# Spo0A C-terminal domain and a nanobody: reading an interface one mutant at a time

## How the starting design sits

The target is the C-terminal domain of Spo0A, a bacterial regulator of sporulation. The binder is a nanobody. Residues are numbered sequentially along each chain shown, not by an antibody scheme.

Target sequence: MDTAKAKKALKKLAKQKGISERAVRQEIEIAIQEAMKSPDPQAQAFWKSIPHKGEQPTPEEVITYIADMVKE

Starting design: EVQLVESGGGLVQPGGSLRLSCAASGSPTIPLVSAWYRQAPGKGRELVAGINLLDETKYADSVKGRFTISRDNAKNTLYLQMNSLRPEDTAVYYCAFGVGFRRGYFLAGYWGQGTLVTVSS

Backbone model:
């Protein structure tokens, strides 16, 4: 999974919102954690399908995966 | 918790235009995917338009060329510009913040209460 575009998008988003990249990343991490609690089986299958290196997908991994799905 | 409030709906004649807004408040306020859905009387909810954090967009075939999704990240607001409206566009329009689309499904997110758009002469 190539996350270069996602990293650039986080930088752009930080400028647009007037906050640091760290703050943007933290907000997205919180959103991912909350979304992963959904009991919806389709949501759970979605989360399990995301490639990741650690215990949970990073913001960059999630953004990259979602962008690929939008192109479908 | 995120709260989504749609506005801008109303009664409009065929060929007219409306601009819908969806204001987001609460934490977190940065959605991975934002979308507009609509539900006409007696029908299921269908995707109208979506936009991701890369500003890539997807539209239903029935609205391509007439509707434009956009957002203002500074205001945490999602927009839908609807031009050349037709009677078949009559529906309750919902905004949604979440994490992705999967074959038209909007996955794990928040929904607004909806705003009614009626296109009638």
């Amino acid at each position: 999974m190539d996350t270069a575009k996602a990293k650039k998008a986080l930088k752009k988003l930080a400028k647009q919102k007037g906050i640091s990249e760290r703050a943007v990343r933290q907000e997205i991490e919180i959103a991912i954690q909350e979304a992963m609690k959904s009991p919806d089986p389709q949501a759970q299958a979605f989360w399990k399908s995301i490639p990741h290196k650690g215990e949970q997908p990073t913001p960059e991994e999630v953004i990259t995966y979602i962008a690929d799905m939008v192109k479908e | 918790e995120v709260q989504l409030v749609e506005s801008g709906g109303g009664l409009v004649q065929p060929g007219g235009s409306l601009r819908l807004s969806c204001a987001a408040s609460g934490s977190p306020t940065i959605p991975l995917v934002s979308a507009w859905y609509r539900q006409a009387p007696g029908k299921g909810r269908e995707l109208v338009a979506g936009i991701n954090l890369l500003d890539e967009t997807k539209y239903a075939d029935s609205v391509k060329g007439r509707f434009t999704i956009s957002r203002d990240n500074a205001k945490n607001t999602l927009y839908l510009q609807m031009n050349s409206l037709r009677p078949e566009d009559t529906a309750v329009y919902y905004c949604a913040f979440g994490v992705g689309f999967r074959r038209g499904y909007f996955l794990a997110g928040y929904w607004g209460q909806g705003t009614l758009v009626t296109v009638s002469s």

All structures and outcomes here come from a structure prediction model; no assay has measured any of them.

The nanobody lies mostly across target helices. In CDR1, I30 packs on L13, K17, V24, E27 and I28 of the target, while L32 packs on V62 and I66. In CDR2, L54 packs on K5, I63 and A67, and D55 forms a salt bridge with K12. In CDR3, L107 packs on Q42 and F46. Framework residues N73 and N76 hydrogen-bond near K17.

Each mutant below is built on the incumbent, the best design so far. Try to guess each result before reading on.

## CDR1, CDR2 and the tip of CDR3

What happens with V33G and L107F together? In the incumbent, V33 in CDR1 packs on target I66, and L107 in CDR3 packs on target Q42 and F46.

The mutant comes out level in the prediction, so the incumbent stays. G33 has no steady contact with the target. F107 still packs on Q42 and F46, though the binder's Y105 loses Q42. Position 107 probably accepts more than one hydrophobic shape.

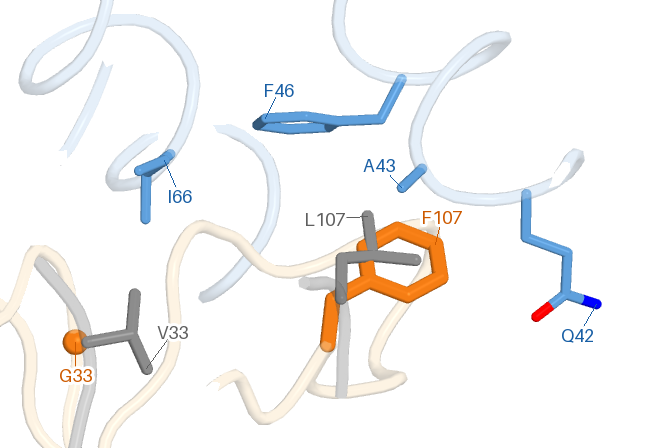
V33G and L107F near target residues Q42, A43, F46 and I66, with the old side chains gray, the new ones orange and the target's residues blue. In every panel, a dashed line is a polar contact in that particular model; the text counts only contacts that most of the models share.

What does F101L do on its own? F101, in CDR3, packs on target V70.

Neither ahead nor behind: this mutant ties with the incumbent, which is kept. L101 only grazes M69 and V70, likely because leucine is smaller than phenylalanine.

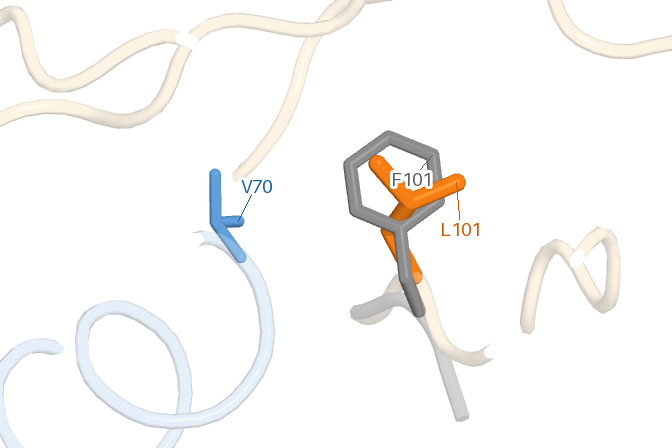
F101L beside target residue V70.

How does a mutant with T29D, L53I, F101H and R102L compare? T29 lightly touches target K17 and E27, L53 packs on I63, F101 on V70, and R102 on M69.

Again the prediction shows no real difference, and the incumbent stands. D29 packs on A31, I53 on L13 and I63, and L102 still on M69, while H101 merely brushes M69. Elsewhere, L54 loses K5 and A67. Gains and losses may offset each other, but four mutations at once cannot be separated.

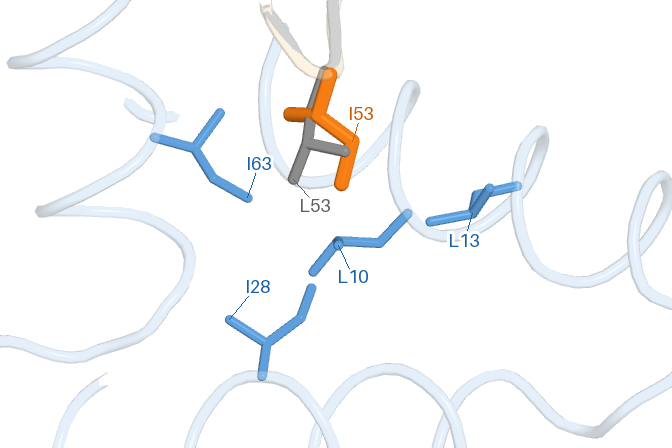
L53I near target residues L10, L13, I28 and I63.

And D55E, K58R, Y105F and L107I? D55 has its salt bridge with target K12, K58 lightly touches V70 and E72, Y105 packs on Q42, and L107 packs on Q42 and F46.

This mutant also comes out level, and nothing is carried forward. E55 keeps the salt bridge, R58 packs on V70 and E72, F105 stays on Q42, and I107 packs on A43 and F46. Each mutation largely preserves charge or hydrophobic character, which probably explains the small effect.

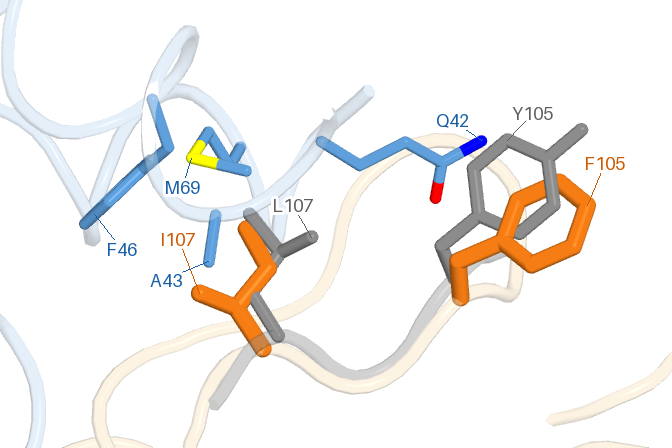
Y105F and L107I near target residues Q42, A43, F46 and M69.

## The central leucines and position 105

What follows from L32D and L54V? L32 packs on target V62 and I66, and L54 on K5, I63 and A67.

The mutant comes out behind in the prediction, and the incumbent remains. The model no longer places the binder with confidence, so there are no new contacts to interpret. A negative charge facing V62 and I66 is a likely problem, although L54V may contribute.

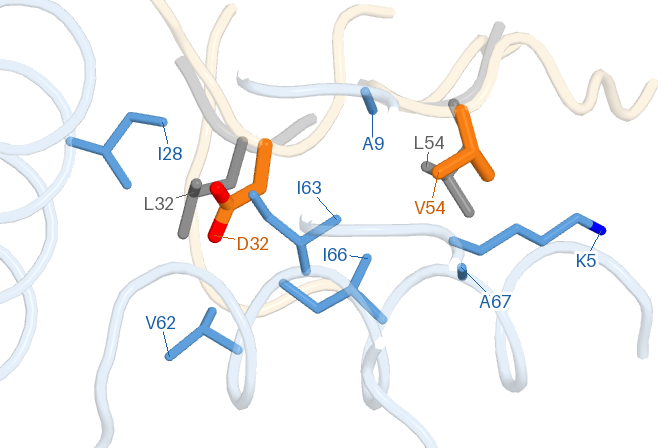
L32D and L54V near target residues K5, A9, I28, V62, I63, I66 and A67.

What do E56D and Y105R do? E56, in CDR2, lightly touches target A67, V70 and K71; Y105 packs on Q42.

This one comes out ahead and becomes the incumbent, carrying both mutations forward. D56 packs on K71, R105 forms a salt bridge with D40, and the binder's R102 gains packing and a hydrogen bond with Q42. Opposite charges meeting at D40 probably help, but the two mutations are not tested apart.

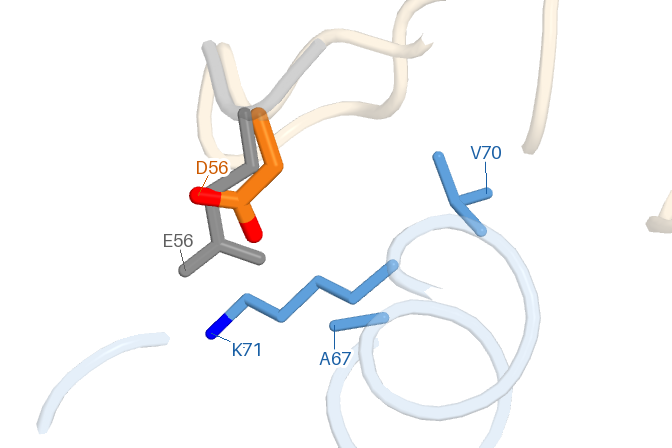
E56D near target residues A67, V70 and K71.

Next come L54F and R105H. L54 packs on target K5, I63 and A67, and R105 holds the salt bridge with D40. Where does the mutant land?

Behind the incumbent, which stays. F54 keeps its old contacts and adds A6 and A9, while H105 has no steady contact and R102 stops packing on Q42. More contact at position 54 does not bring a better result, and the contacts do not settle which mutation costs more.

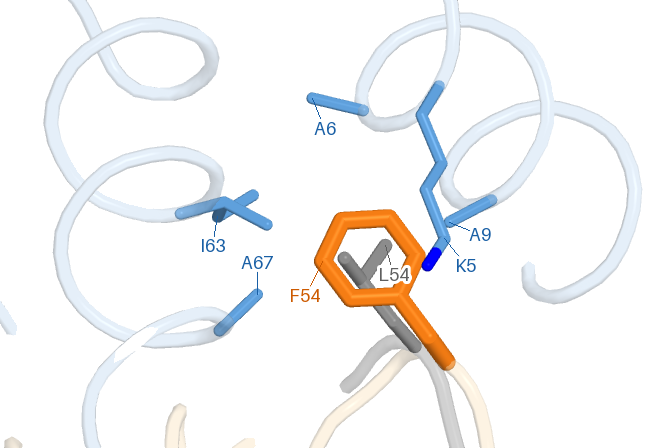
L54F near target residues K5, A6, A9, I63 and A67.

Can R105D and A108M change the ranking? R105 pairs with target D40, and A108 packs on A35.

They leave it level, and the incumbent is unchanged. Neither D105 nor M108 makes steady contact; two negative charges, D105 and D40, would be expected to repel. Elsewhere in the binder, L32 gains I63, F101 gains M69 and F106 gains V70, which may compensate.

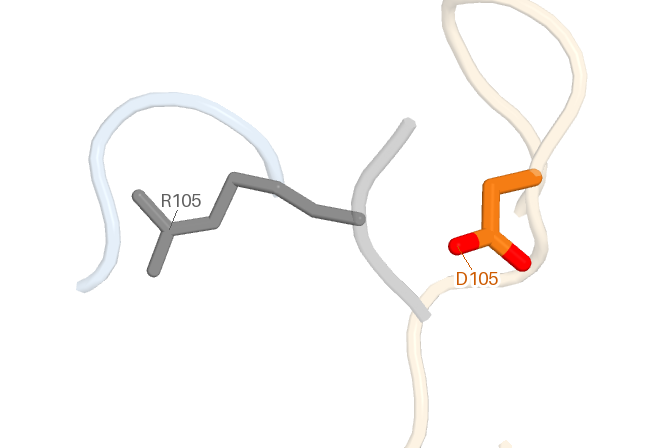
R105D, with the old binder laid onto the new pose and no target residue close enough to be drawn.

## The M69 and V70 patch

What is the effect of N52T with F101Y? N52 packs on target V70, while F101 in this incumbent only lightly touches M69 and V70.

The mutant comes out well ahead in the prediction and is the new incumbent, with both mutations kept. T52 still packs on V70, and Y101 now packs on M69 and V70. L32 gains A31 and W47 but loses I66, and the backbone of V99 hydrogen-bonds to W47. D55 loses its salt bridge with K12, and K58 loses V70. Firmer packing at 101 plausibly contributes, though the pair shares the credit.

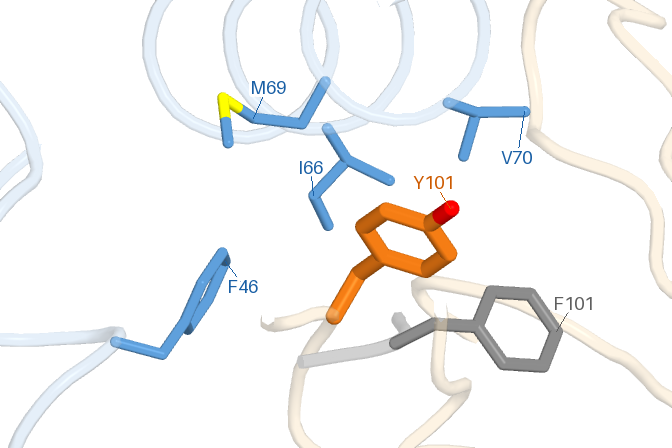
F101Y near target residues F46, I66, M69 and V70.

How do Y101L and R103W fare? Y101 packs on target M69 and V70, and R103 lightly touches Q42.

They come out behind, leaving the incumbent in place. L101 barely reaches M69 and V70, and W103 finds no steady contact. L32 gains I28, I63 and I66, but P28 loses A31, I30 loses L13, and the T29 backbone loses its hydrogen bond to E27. Leucine's smaller side chain is a likely part of the cost.

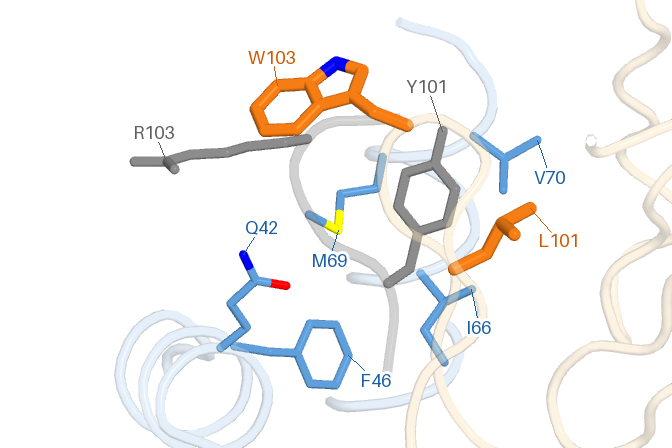
Y101L and R103W near target residues Q42, F46, I66, M69 and V70.

What about G100N and Y101H? G100 lightly touches target F46; Y101 packs on M69 and V70.

This mutant falls far behind, and the incumbent stays. N100 packs on F46 and I66, while H101 keeps only V70. L32 gains I63 and I66 but gives up A31 and W47, L54 gains A6, and V99 loses its backbone hydrogen bond to W47. Polar asparagine against hydrophobic F46 and I66 is probably unfavorable, but Y101H may share the blame.

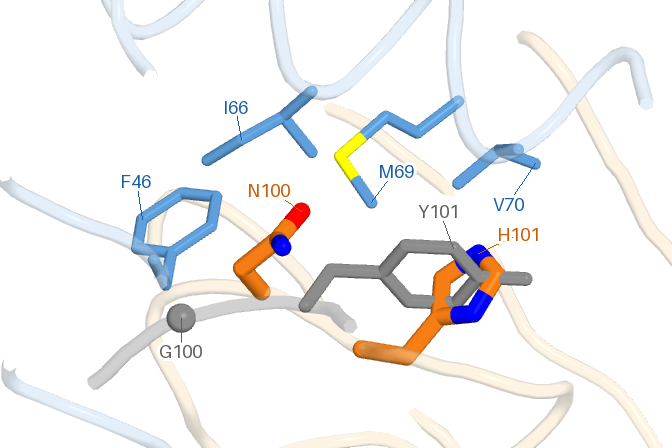
G100N and Y101H near target residues F46, I66, M69 and V70.

## The CDR1 helix face and the Q42 side

Suppose L32W and R102P are combined. L32 packs on target A31, I32, W47 and V62; R102 hydrogen-bonds to Q42 and packs on A45 and F46. What results?

The prediction puts the mutant far behind, so neither mutation is kept. W32 packs on I28, I32, V62, I63 and I66, and P102 packs on M69. The N73 backbone loses its hydrogen bond to K17, and V99 loses A35. Proline's side chain cannot replace arginine's hydrogen bond to Q42, a likely part of the loss.

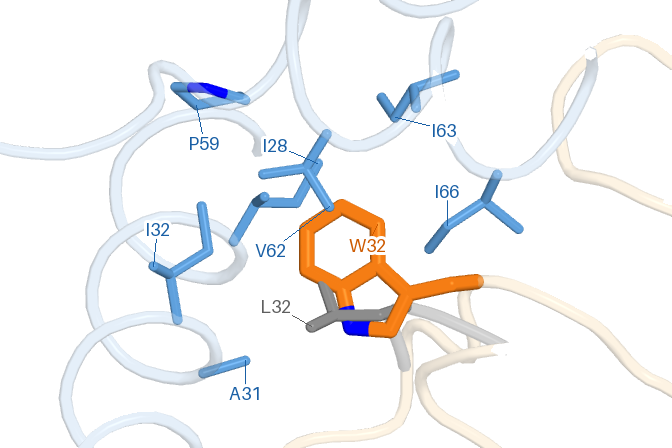
L32W near target residues I28, A31, I32, P59, V62, I63 and I66.

What do I30F, D56S, Y101F and R102A do together? I30 packs on target L13, K17, V24, E27 and I28; D56 on K71; Y101 on M69 and V70. R102 has its hydrogen bond to Q42 and packs on A45 and F46.

The mutant comes out behind, and the incumbent holds. F30 packs only on L13, F101 only on V70, and A102 has no steady contact. The S56 side chain hydrogen-bonds to the A67 backbone. Alanine is too small to replace arginine's contacts, which probably contributes, but four mutations share the result.

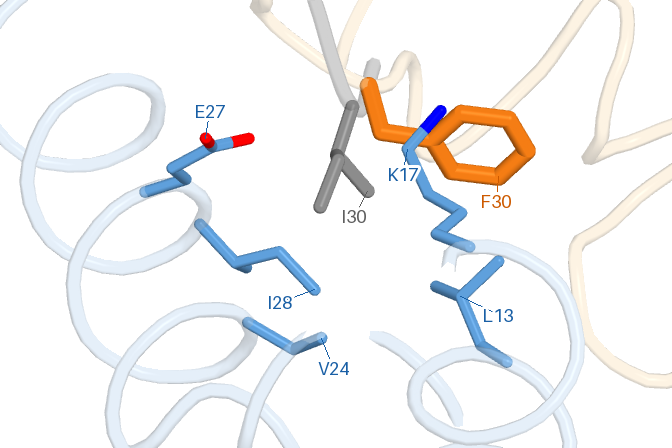
I30F near target residues L13, K17, V24, E27 and I28.

What does A108G do alone? A108 makes no steady contact with the target in this incumbent.

It comes out behind, and A108 stays. G108 also lacks steady contact. Elsewhere, L32 gains I28, I63 and I66, P28 loses A31, and the T29 backbone loses its hydrogen bond to E27. The contacts do not clearly explain the result.

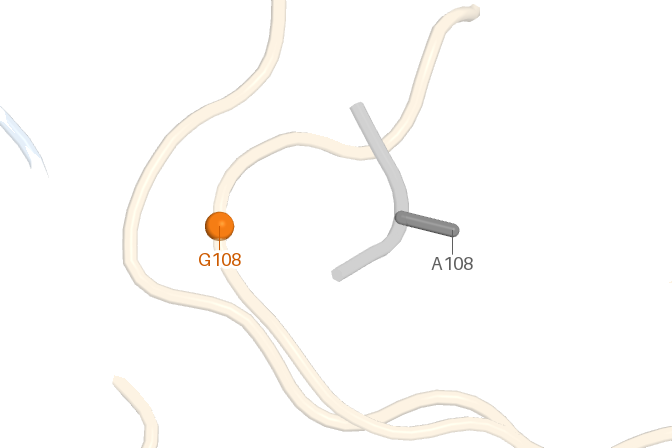
A108G, with the old binder laid onto the new pose and no target residue close enough to be drawn.

## The E27 and A31 edge

What does T29F do alone? The backbone of T29, in CDR1, hydrogen-bonds to target E27.

The mutant comes out ahead in the prediction, and F29 enters the new incumbent. F29 packs on A31, while the backbone hydrogen bond to E27 is gone. L32 gains I28, I63 and I66 but loses A31, as does P28. A large hydrophobic side chain probably suits A31 better than small, polar threonine.

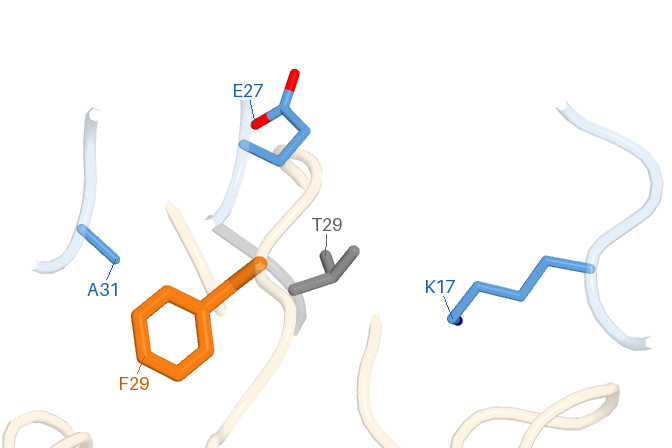
T29F near target residues K17, E27 and A31.

How does a mutant with P28S, S34T, F106L and A108G rank? P28 packs on target E27 and F106 on V70; S34 and A108 have no steady target contact.

It comes out ahead, and all four mutations pass to the new incumbent. S28 packs on E27 and adds a hydrogen bond to it. T34 and L106 have no steady contact, and G108 lightly touches A35. V99 gains A31 and R105 gains Q42, while T52 loses I66 and D56 loses A67. Serine's hydroxyl suits polar E27, a plausible contribution to a shared result.

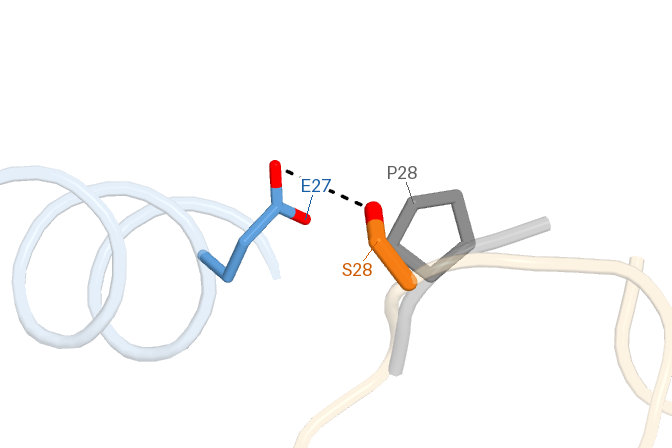
P28S beside target residue E27.

## The Q42 side and the V70 end

What do T34S, R102T, R103G and G108H do? T34 has no steady contact. R102 hydrogen-bonds to target Q42 and packs on A45 and F46, R103 lightly touches Q42, and G108 lightly touches A35.

The mutant comes out behind, and the incumbent is retained. T102 packs only on Q42, S34 and G103 have no steady contact, and H108 packs on E34 and A35. R105 gains a hydrogen bond to Q42, but Y101 loses M69 and L107 loses Q42. Threonine is shorter than arginine, a likely reason for the lost reach at 102.

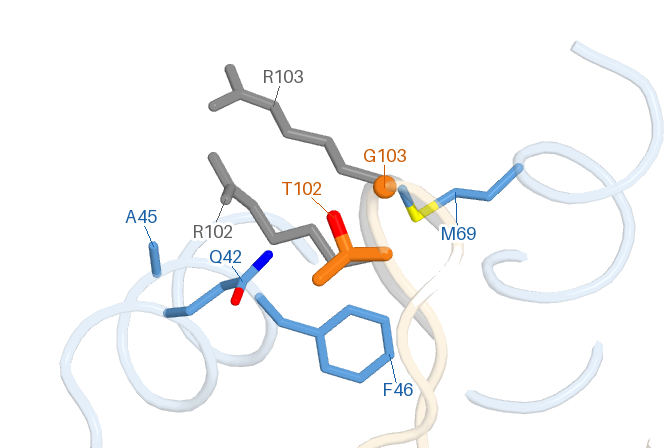
R102T and R103G near target residues Q42, A45, F46 and M69.

And L32Y, Y101W, R102K and R105T? L32 packs on target I28, V62, I63 and I66, and Y101 on M69 and V70. R102 contacts Q42, A45 and F46, while R105 pairs with D40 and packs on Q42.

The prediction places this mutant far behind, so the incumbent stays. Y32 and W101 keep their predecessors' contacts, but K102 and T105 have none that are steady. Lysine retains the positive charge at 102, so charge alone is probably not enough there.

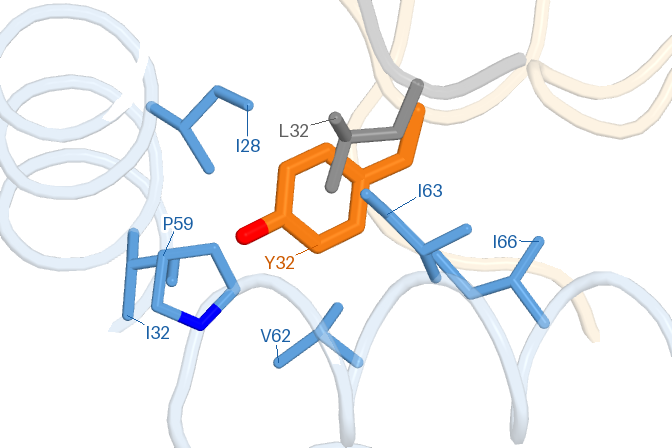
L32Y near target residues I28, I32, P59, V62, I63 and I66.

What changes with T52S alone? T52 packs on target V70.

The ranking does not: the mutant comes out level, and T52 stays. S52 packs on A67 instead, and D56 loses its salt bridge with K71. Both side chains are small and carry a hydroxyl, which may explain the similar result.

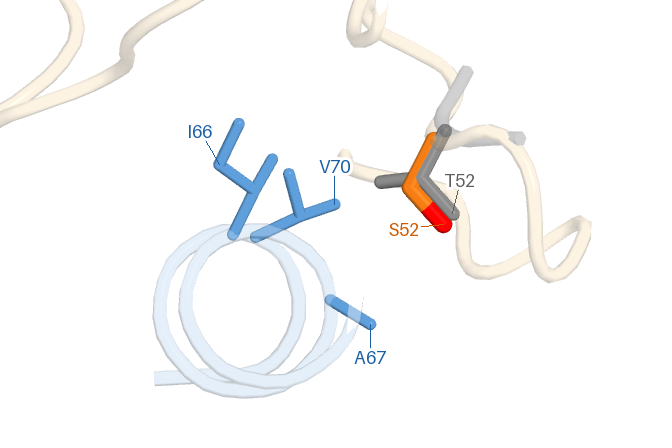
T52S near target residues I66, A67 and V70.

## What this target wants from a binder

The overall best is the mutant that brought in P28S, S34T, F106L and A108G, on top of the earlier E56D, Y105R, N52T, F101Y and T29F. It comes out well ahead of the starting design in the prediction.

Final design: EVQLVESGGGLVQPGGSLRLSCAASGSSFIPLVTAWYRQAPGKGRELVAGITLLDDTKYADSVKGRFTISRDNAKNTLYLQMNSLRPEDTAVYYCAFGVGYRRGRLLGGYWGQGTLVTVSS

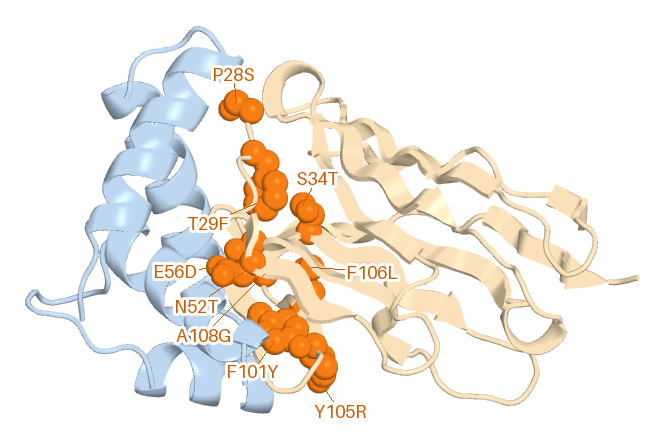
The whole final complex, with the target pale blue, the binder pale orange and the side chains that differ from the start shown as orange spheres.

The predictions favor a hydrophobic center. L32 and L54 face I28, V62, I63, I66 and A67, and every mutant that changes either one comes out behind. Those mutations always come with others, so the case for leucine is strong but not isolated. At position 29, phenylalanine against A31 has the clearest support, because T29F is tested alone.

At position 101, tyrosine on M69 and V70 is favored. Once it is in place, every mutant that replaces it comes out behind, always alongside other mutations. R102 looks valuable once it reaches Q42, A45 and F46: proline, alanine, threonine and lysine there all appear in mutants that fall behind.

Charge pairing is a softer lesson. R105 with D40 and D56 with K71 arrive together in a mutant that comes out ahead, yet R105D, tested with A108M, comes out level. A serine at 28 suits E27, though it arrives with three other mutations.

Some positions look tolerant. Threonine and serine rank level at 52, and 107 accepts leucine, phenylalanine or isoleucine. Position 108 depends on context, since A108G falls behind alone but belongs to a mutant that comes out ahead.

What to avoid, on these predictions, is a charge at 32, a polar side chain at 100 facing F46 and I66, and the loss of arginine at 102. New contacts alone are no guarantee: L54F and L32W both gain some in mutants that come out behind.